# Fitting a miniprotein to the surface of YunG

A surface that mixes greasy side chains, charges and exposed backbone poses a chemical problem. A binder must cover the nonpolar parts while replacing the hydrogen bonds that polar groups would otherwise make with water. The target here is YunG, from Bacillus.

Target sequence: MDNVKKKQIYDMLIKSWSIETSLKWTSENPAKGQCGVTALVVQEIYGGKIKKMKVGEVWHFYNFIGGQRVDFTETQFNEKLKYMGVESNREEAFADTAEKQYGILKEKITKELKLSFDS

Starting design: QTLIERVEKRIKKLEKFLDDADIEAAKKKGAPPPAIGDGANYDNPVYRAAAFMNHRLHKILKELKA

Predicted structure:
Amino acid sequence: MDNVKKKQIYDMLIKSWSIETSLKWTSENPAKGQCGVTALVVQEIYGGKIKKMKVGEVWHFYNFIGGQRVDFTETQFNEKLKYMGVESNREEAFADTAEKQYGILKEKITKELKLSFDS
Amino acid sequence: QTLIERVEKRIKKLEKFLDDADIEAAKKKGAPPPAIGDGANYDNPVYRAAAFMNHRLHKILKELKA
């Protein structure tokens, strides 16, 4: 996945993230609390693996697509992450994500993808 | 304390409450793994009230700083 495609996906995520996809959402930190729900939706659309790493006392989820780390929610953190990730899966990410959060983000991203094809 | 500083202090308290609640929920789930999302608390009415109040305070802070 090249940098142009990552930018396009990130712009769709910025438009789609809301307090409904993470109750910690703010306009100043729209990725806050979004890592599980985002990893699930991105994996469903683009494939690849879900990976996880410890940030403080908790796990942070991200994507691994075509041999490349893809972390759209890294912007929620105030400092750069030193990636020491291990394998994860959809079951672990869903343990951190309500079904309604996943459904709302999936619907919004699907709509954004349709709009990009129609432009 | 200025009004901006009072709003910022309340935001910090609310965000700590939300983060601590999610850390506690993650610890209760045990292995594997505890995680930072708000899925376990998404339907909790006290958690939701705190989150919406925090969201409104962020809006107010932006207007005060404009």
């Amino acid at each position: 996945m090249d940098n142009v495609k990552k930018k396009q996906i990130y712009d769709m995520l910025i438009k789609s993230w809301s307090i409904e996809t993470s109750l910690k959402w703010t306009s100043e930190n729209p990725a806050k609390g979004q890592c599980g729900v985002t990893a699930l939706v991105v994996q469903e659309i683009y494939g690849g693996k879900i990976k996880k790493m410890k940030v403080g006392e908790v796990w942070h989820f991200y994507n691994f697509i075509g041999g490349q780390r893809v972390d759209f929610t890294e912007t929620q953190f105030n400092e750069k992450l030193k990636y020491m990730g291990v394998e994860s899966n959809r079951e672990e990410a869903f343990a951190d994500t309500a079904e309604k959060q996943y459904g709302i983000l999936k619907e919004k991203i699907t709509k954004e993808l349709k709009l990009s094809f129609d432009s | 304390q200025t009004l901006i500083e009072r709003v910022e202090k309340r935001i910090k308290k609310l965000e700590k409450f939300l983060d601590d609640a999610d850390i506690e929920a993650a610890k209760k789930k045990g292995a594997p793994p505890p995680a930072i999302g708000d899925g376990a608390n998404y339907d909790n009415p006290v958690y939701r009230a705190a989150a919406f109040m925090n969201h409104r305070l962020h809006k107010i802070l932006k207007e005060l700083k404009a």

The 66-residue binder presents two helices and the loop between them. All structures here are models, and the effects on binding are computed estimates that no experiment has tested. Each step alters the binder and is compared with the working design, the best so far.

## 1. Y42W

The predicted effect of Y42W, in the loop, is negative. Tyrosine hydrogen-bonds to the backbone of the target's Glu20 and lies against Leu23, Ala98, Lys100 and Gln101. Tryptophan keeps most of this packing and reaches Ser22, but loses the hydrogen bond and Lys100. Its larger ring may fit poorly.

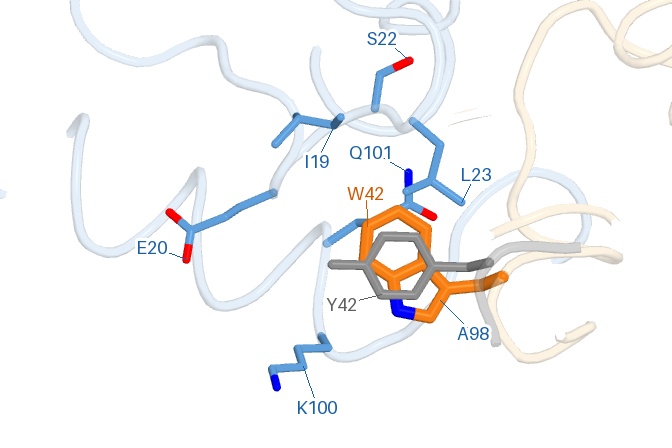
Y42W is shown near Glu20, Leu23 and Lys100, with the old side chain gray, the new one orange and target residues blue. The close-ups each come from a single predicted structure, whose polar contacts are dashed; the text goes by what most predictions agree on, which may be fewer bonds.

## 2. R48Y

R48Y, in the second helix, has a negative predicted effect. Both side chains rest on the target's Leu23, so the local contacts explain little. Farther off, the binder's first helix loses salt bridges to the target's Lys32 and Glu57.

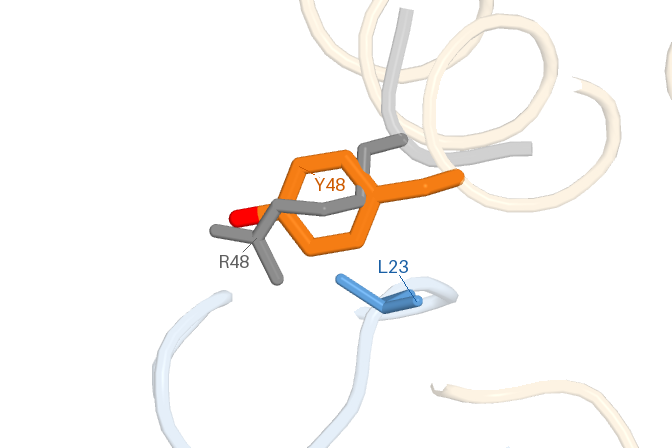
R48Y is shown beside the target's Leu23.

## 3. P32E, I36S and H55E

Together, P32E, I36S and H55E have a positive predicted effect. In the loop, Pro32 only grazes the target's Glu92, and its replacement has no lasting partner. Ser36 gives up isoleucine's contact with the target's Cys35, stays against Val58 and makes a backbone hydrogen bond to Lys24. In the second helix, Glu55 covers the target's Ile19 and Trp25 as histidine did. No single change can be credited, and all three enter the working design.

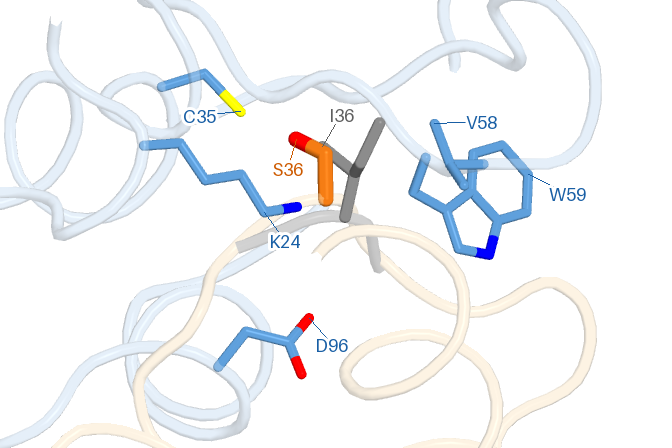
I36S is shown among the target's Lys24, Cys35 and Val58.

## 4. P34F

For P34F the predicted effect is neutral, and proline stays. Either loop residue pairs its backbone with that of the target's Trp59. Phenylalanine adds packing on Val58, perhaps offset by the binder's Pro33 losing its Lys54 contact and its hydrogen bond to Trp59.

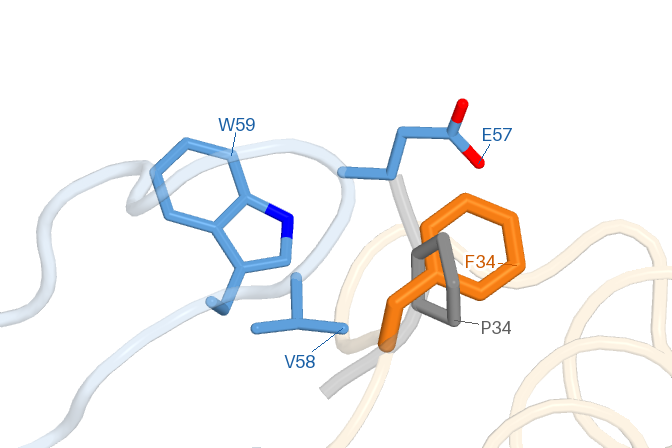
P34F is shown with the target's Val58 and Trp59.

## 5. I23V, N41D and D43E

Combining I23V, N41D and D43E gives a strongly negative predicted effect. In the first helix, the shorter valine loses isoleucine's hold on the target's Val58. Loop position 41 remains at the fringe of the target's Leu23, while Glu43 fails to keep aspartate's salt bridge to Lys100. Either loss could matter, as could the added charge.

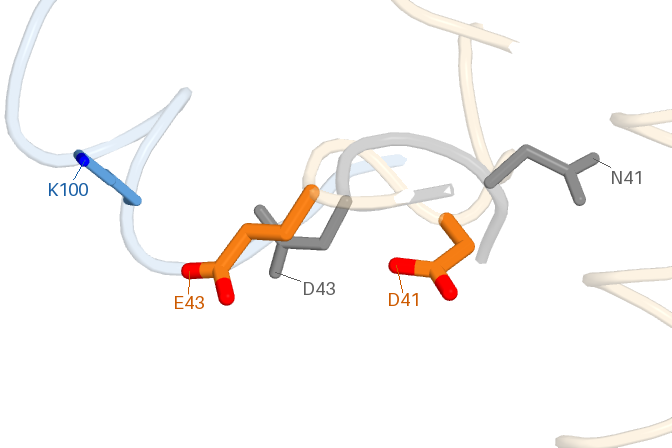
D43E and N41D are shown with the target's Lys100.

## 6. D22F

With D22F, in the first helix, the predicted effect is strongly negative. Aspartate forms a salt bridge with the target's Lys24, whereas phenylalanine merely leans on Lys24 and Val58. The binder's Asp19 also loses its bridge to that lysine. Nonpolar contact seems a poor substitute for charge pairing here.

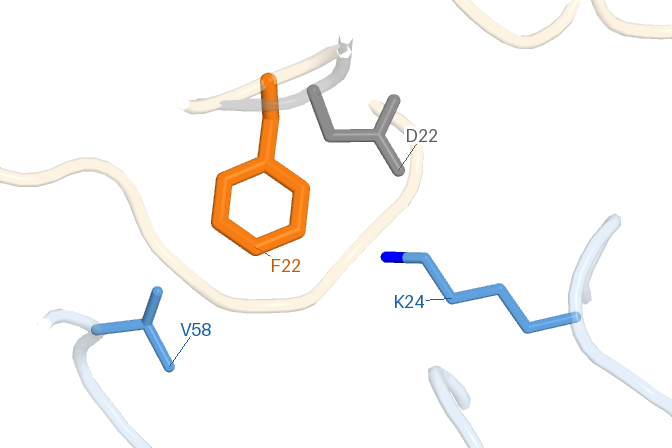
D22F is shown next to the target's Lys24 and Val58.

## 7. A51S

A51S is neutral in its predicted effect, so alanine remains. At this second-helix position, serine retains the packing on the target's Leu23 and adds a hydrogen bond to its backbone. That bond may only repay the cost of taking a hydroxyl out of water.

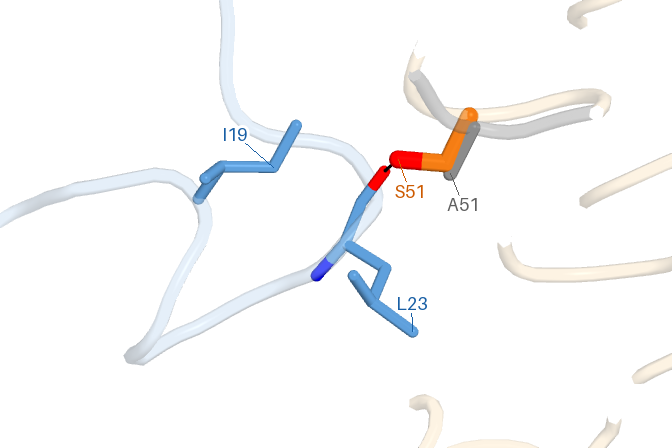
A51S is shown with the target's Ile19 and Leu23.

## 8. P33A

The predicted effect of P33A is positive, and the working design takes it up. Proline presses on the target's Lys54 and Trp59, with a backbone hydrogen bond to the latter, while alanine only brushes them. Its loop neighbors gain, however. Glu32 forms a salt bridge with Lys54, and Ser36 pairs with the Trp59 backbone. Removing proline's rigid ring may let the loop settle better.

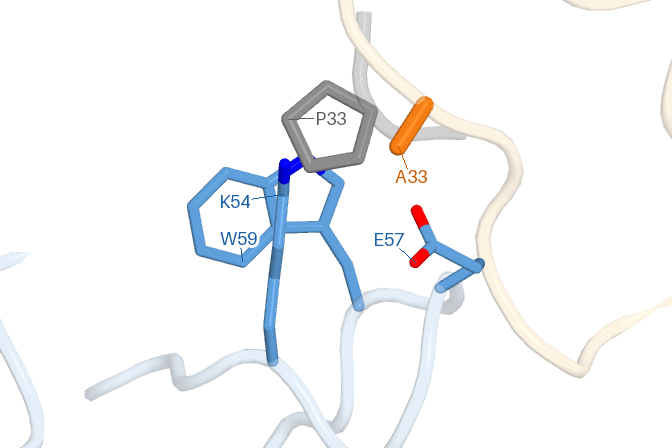
P33A is shown by the target's Lys54, Glu57 and Trp59.

## 9. H58Y

H58Y, in the second helix, yields a neutral predicted effect and is set aside. Tyrosine lies on the target's Thr26 just as histidine does, suggesting that either flat ring serves.

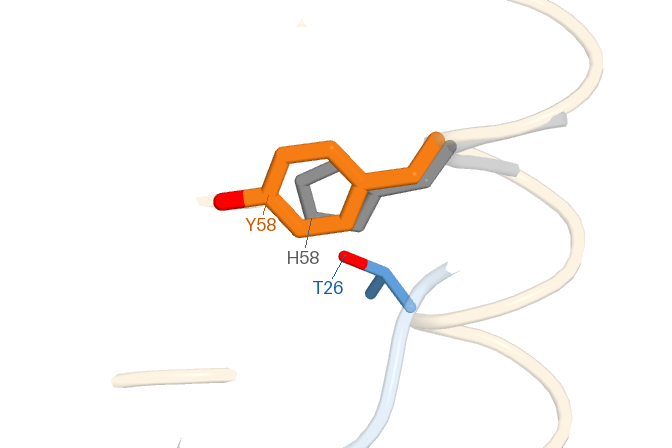
H58Y is shown against the target's Thr26.

## 10. A33L, Y47F and K62R

For A33L, Y47F and K62R together, the predicted effect is strongly negative. Leucine restores packing on the target's Lys54 and Trp59, but the loop loses the salt bridge and backbone pairing gained in step 8. In the second helix, Phe47 largely withdraws from the target's Leu23, while Arg62 keeps lysine's bridge to Glu28 and adds a hydrogen bond to Ser27. Crowding at position 33 is plausible, though not isolated.

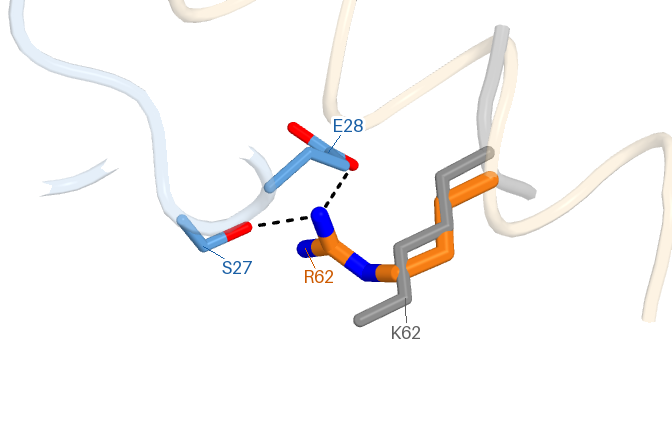
K62R is shown with the target's Ser27 and Glu28.

## 11. H58L

H58L carries a negative predicted effect. Leucine scarcely reaches the target's Thr26, on which histidine rests. Since tyrosine is tolerated, a flat ring seems to suit this spot better than a branched chain.

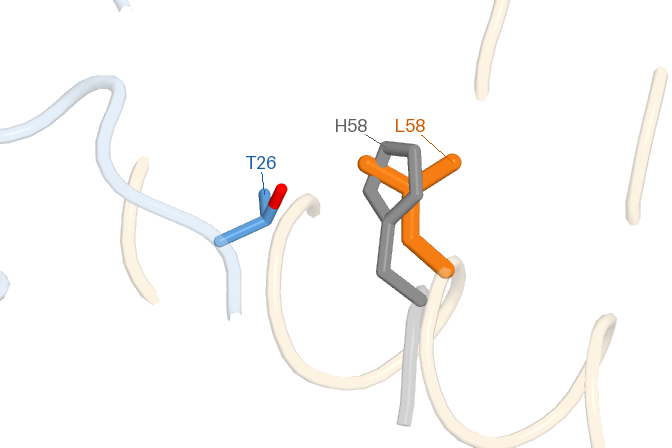
H58L is shown near the target's Thr26.

## 12. K29R, Y42R and F52R

The predicted effect of K29R, Y42R and F52R is strongly negative. Arg29, in the first helix, touches the target's Ala95 without lysine's hydrogen bond to its backbone. Arg42 retains Ala98 and Gln101 but lets go of Glu20, Leu23 and Lys100. In the second helix, Arg52 abandons phenylalanine's contact with the target's Ile19. Charged groups are probably ill suited to these partly nonpolar sites, but their separate costs are unknown.

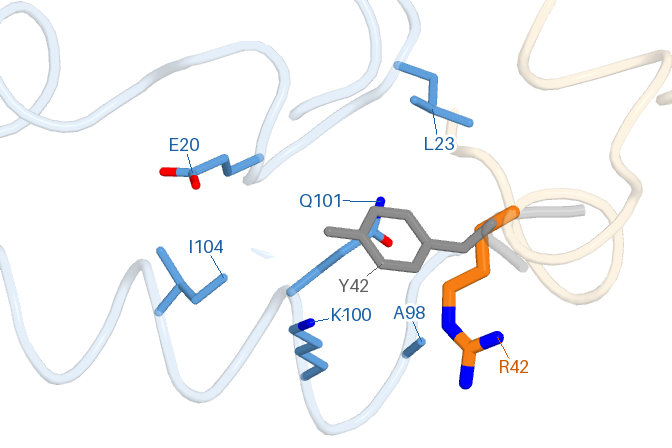
Y42R is shown among the target's Glu20, Leu23, Ala98, Lys100 and Gln101.

## 13. Y42A

Y42A comes out neutral in predicted effect, and tyrosine is kept. Alanine loses the hydrogen bond to the target's Glu20 and most of the packing, while the binder's Ser36 and Gly37 gain backbone hydrogen bonds to Asp96 and Lys24. Tyrosine's contacts thus look dispensable, and tryptophan's penalty in step 1 more likely reflects awkward bulk than a missing bond.

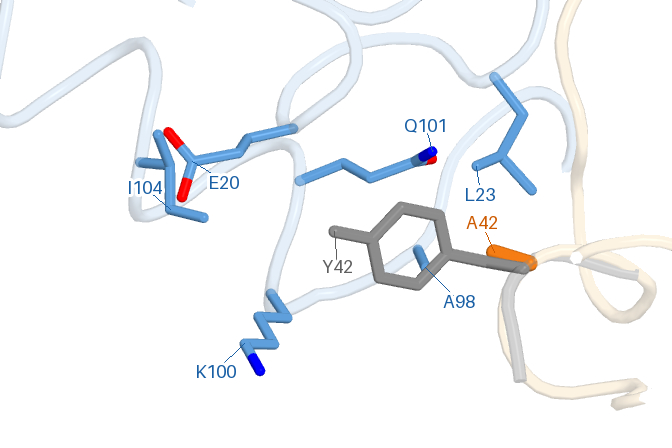
Y42A is shown with the target's Glu20, Leu23, Ala98 and Gln101.

## 14. A33S

A neutral predicted effect follows from A33S, which is not adopted. Serine turns alanine's glancing contact with the target's Lys54 into a hydrogen bond. Small size may matter more here than polarity.

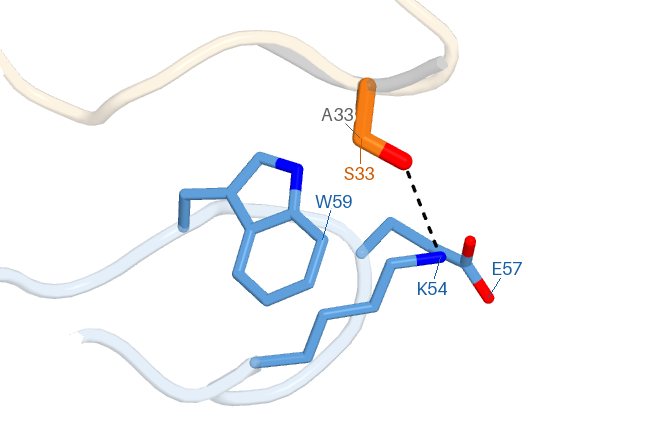
A33S is shown beside the target's Lys54, Glu57 and Trp59.

## 15. A51E

A51E has a strongly negative predicted effect. Glutamate still touches the target's Leu23 and even forms a salt bridge with Lys24, but the binder's Ser36 and Tyr42 lose hydrogen bonds to the target's backbone. A site that accepts alanine and serine may lack room for a long, charged side chain.

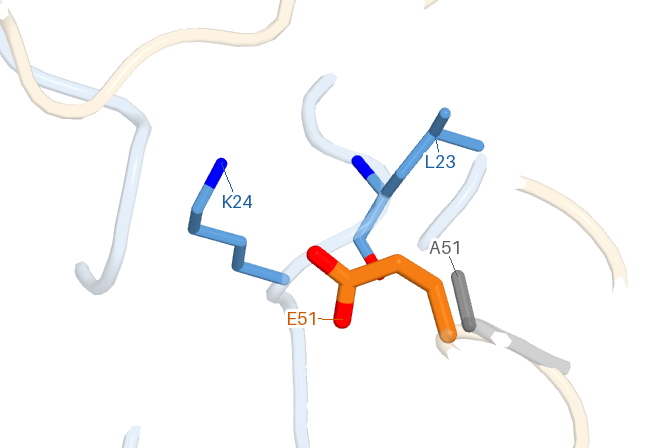
A51E is shown with the target's Leu23 and Lys24.

## 16. F52I

The predicted effect of F52I is neutral, leaving phenylalanine in place. Isoleucine only skims the target's Ile19, so the ring's closer packing apparently contributes little.

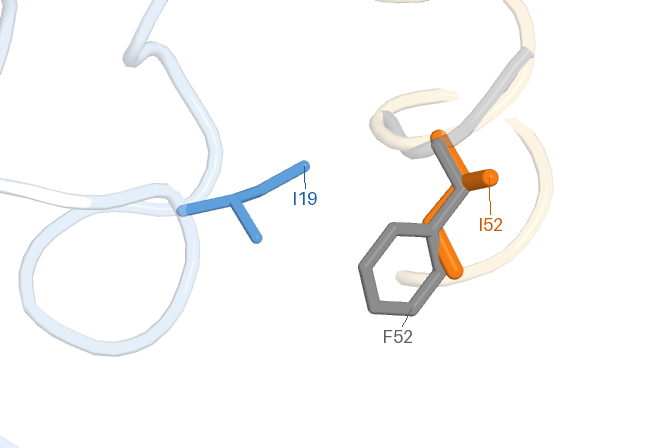
F52I is shown near the target's Ile19.

## 17. A35L

For A35L, in the loop, the predicted effect is positive, and leucine joins the working design. Alanine contacts only the target's Asp96, whereas leucine also reaches Trp59, Phe61 and Ala95. Covering this largely nonpolar patch probably outweighs the hydrogen bonds lost by the binder's Lys29 and Ser36.

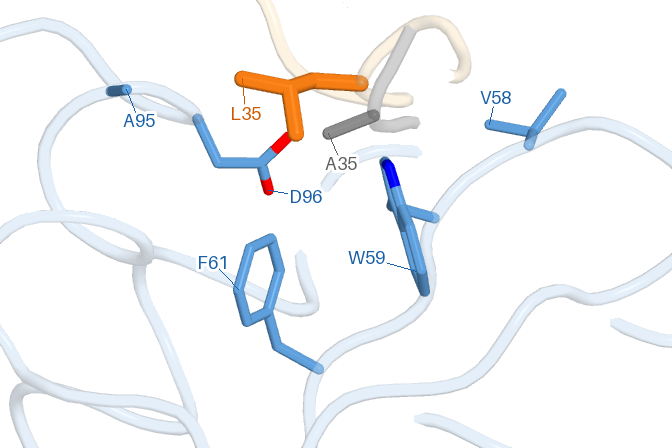
A35L is shown among the target's Trp59, Phe61, Ala95 and Asp96.

## 18. E15N, D38M and Y47H

E15N, D38M and Y47H jointly have a strongly negative predicted effect. Position 15, in the first helix, stays marginal to the target's Lys32. In the loop, Asp38 hydrogen-bonds to the target's Gln101 and the backbones of Leu23 and Asp96, and methionine keeps none of these bonds. His47 loses tyrosine's bond to Lys24 and most of its Leu23 contact. The broken network around position 38 is a likely cause, though untested alone.

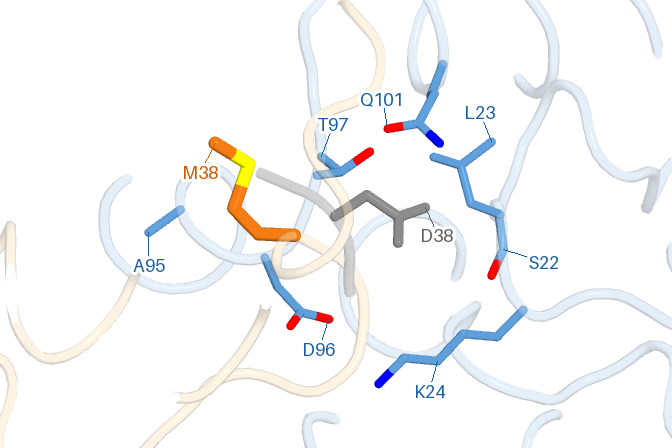
D38M is shown with the target's Leu23, Asp96 and Gln101.

## What YunG asks of a binder

The best design overall comes from step 17 and carries P32E, P33A, A35L, I36S and H55E. Its modeled interface is confident, and it is predicted to bind far better than the starting design.

Final design: QTLIERVEKRIKKLEKFLDDADIEAAKKKGAEAPLSGDGANYDNPVYRAAAFMNERLHKILKELKA

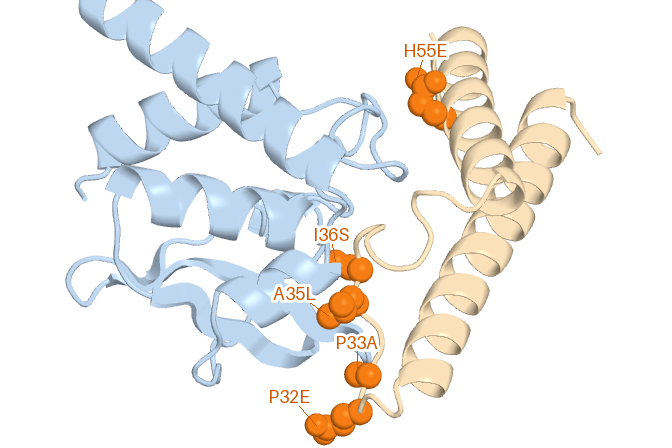
The final complex is shown with the target pale blue, the binder pale orange and side chains that differ from the start as orange spheres.

The predictions favor a loop that combines backbone hydrogen bonds with well-placed nonpolar packing. Binder positions 34 and 36 to 39 bond to the target's Trp59, Lys24, Leu23, Asp96 and Gln101, with Asp38 at the center. They favor a small residue at 33 and leucine at 35, against the target's Trp59 and Phe61.

Around the loop, the models favor an acid at binder position 22 for the target's Lys24, a small uncharged residue at 51 against Leu23, and a flat ring at 58 over Thr26. The binder's Glu32 and Lys62 add salt bridges to Lys54 and Glu28, while Tyr47 lies on Leu23, though their individual worth is untested. Position 42 tolerates alanine, and 52 tolerates isoleucine.

The predictions argue against tryptophan at 42, tyrosine at 48, glutamate at 51, leucine at 58 and trading the charge at 22 for a ring. An extra hydrogen bond or salt bridge is not in itself enough to improve predicted binding.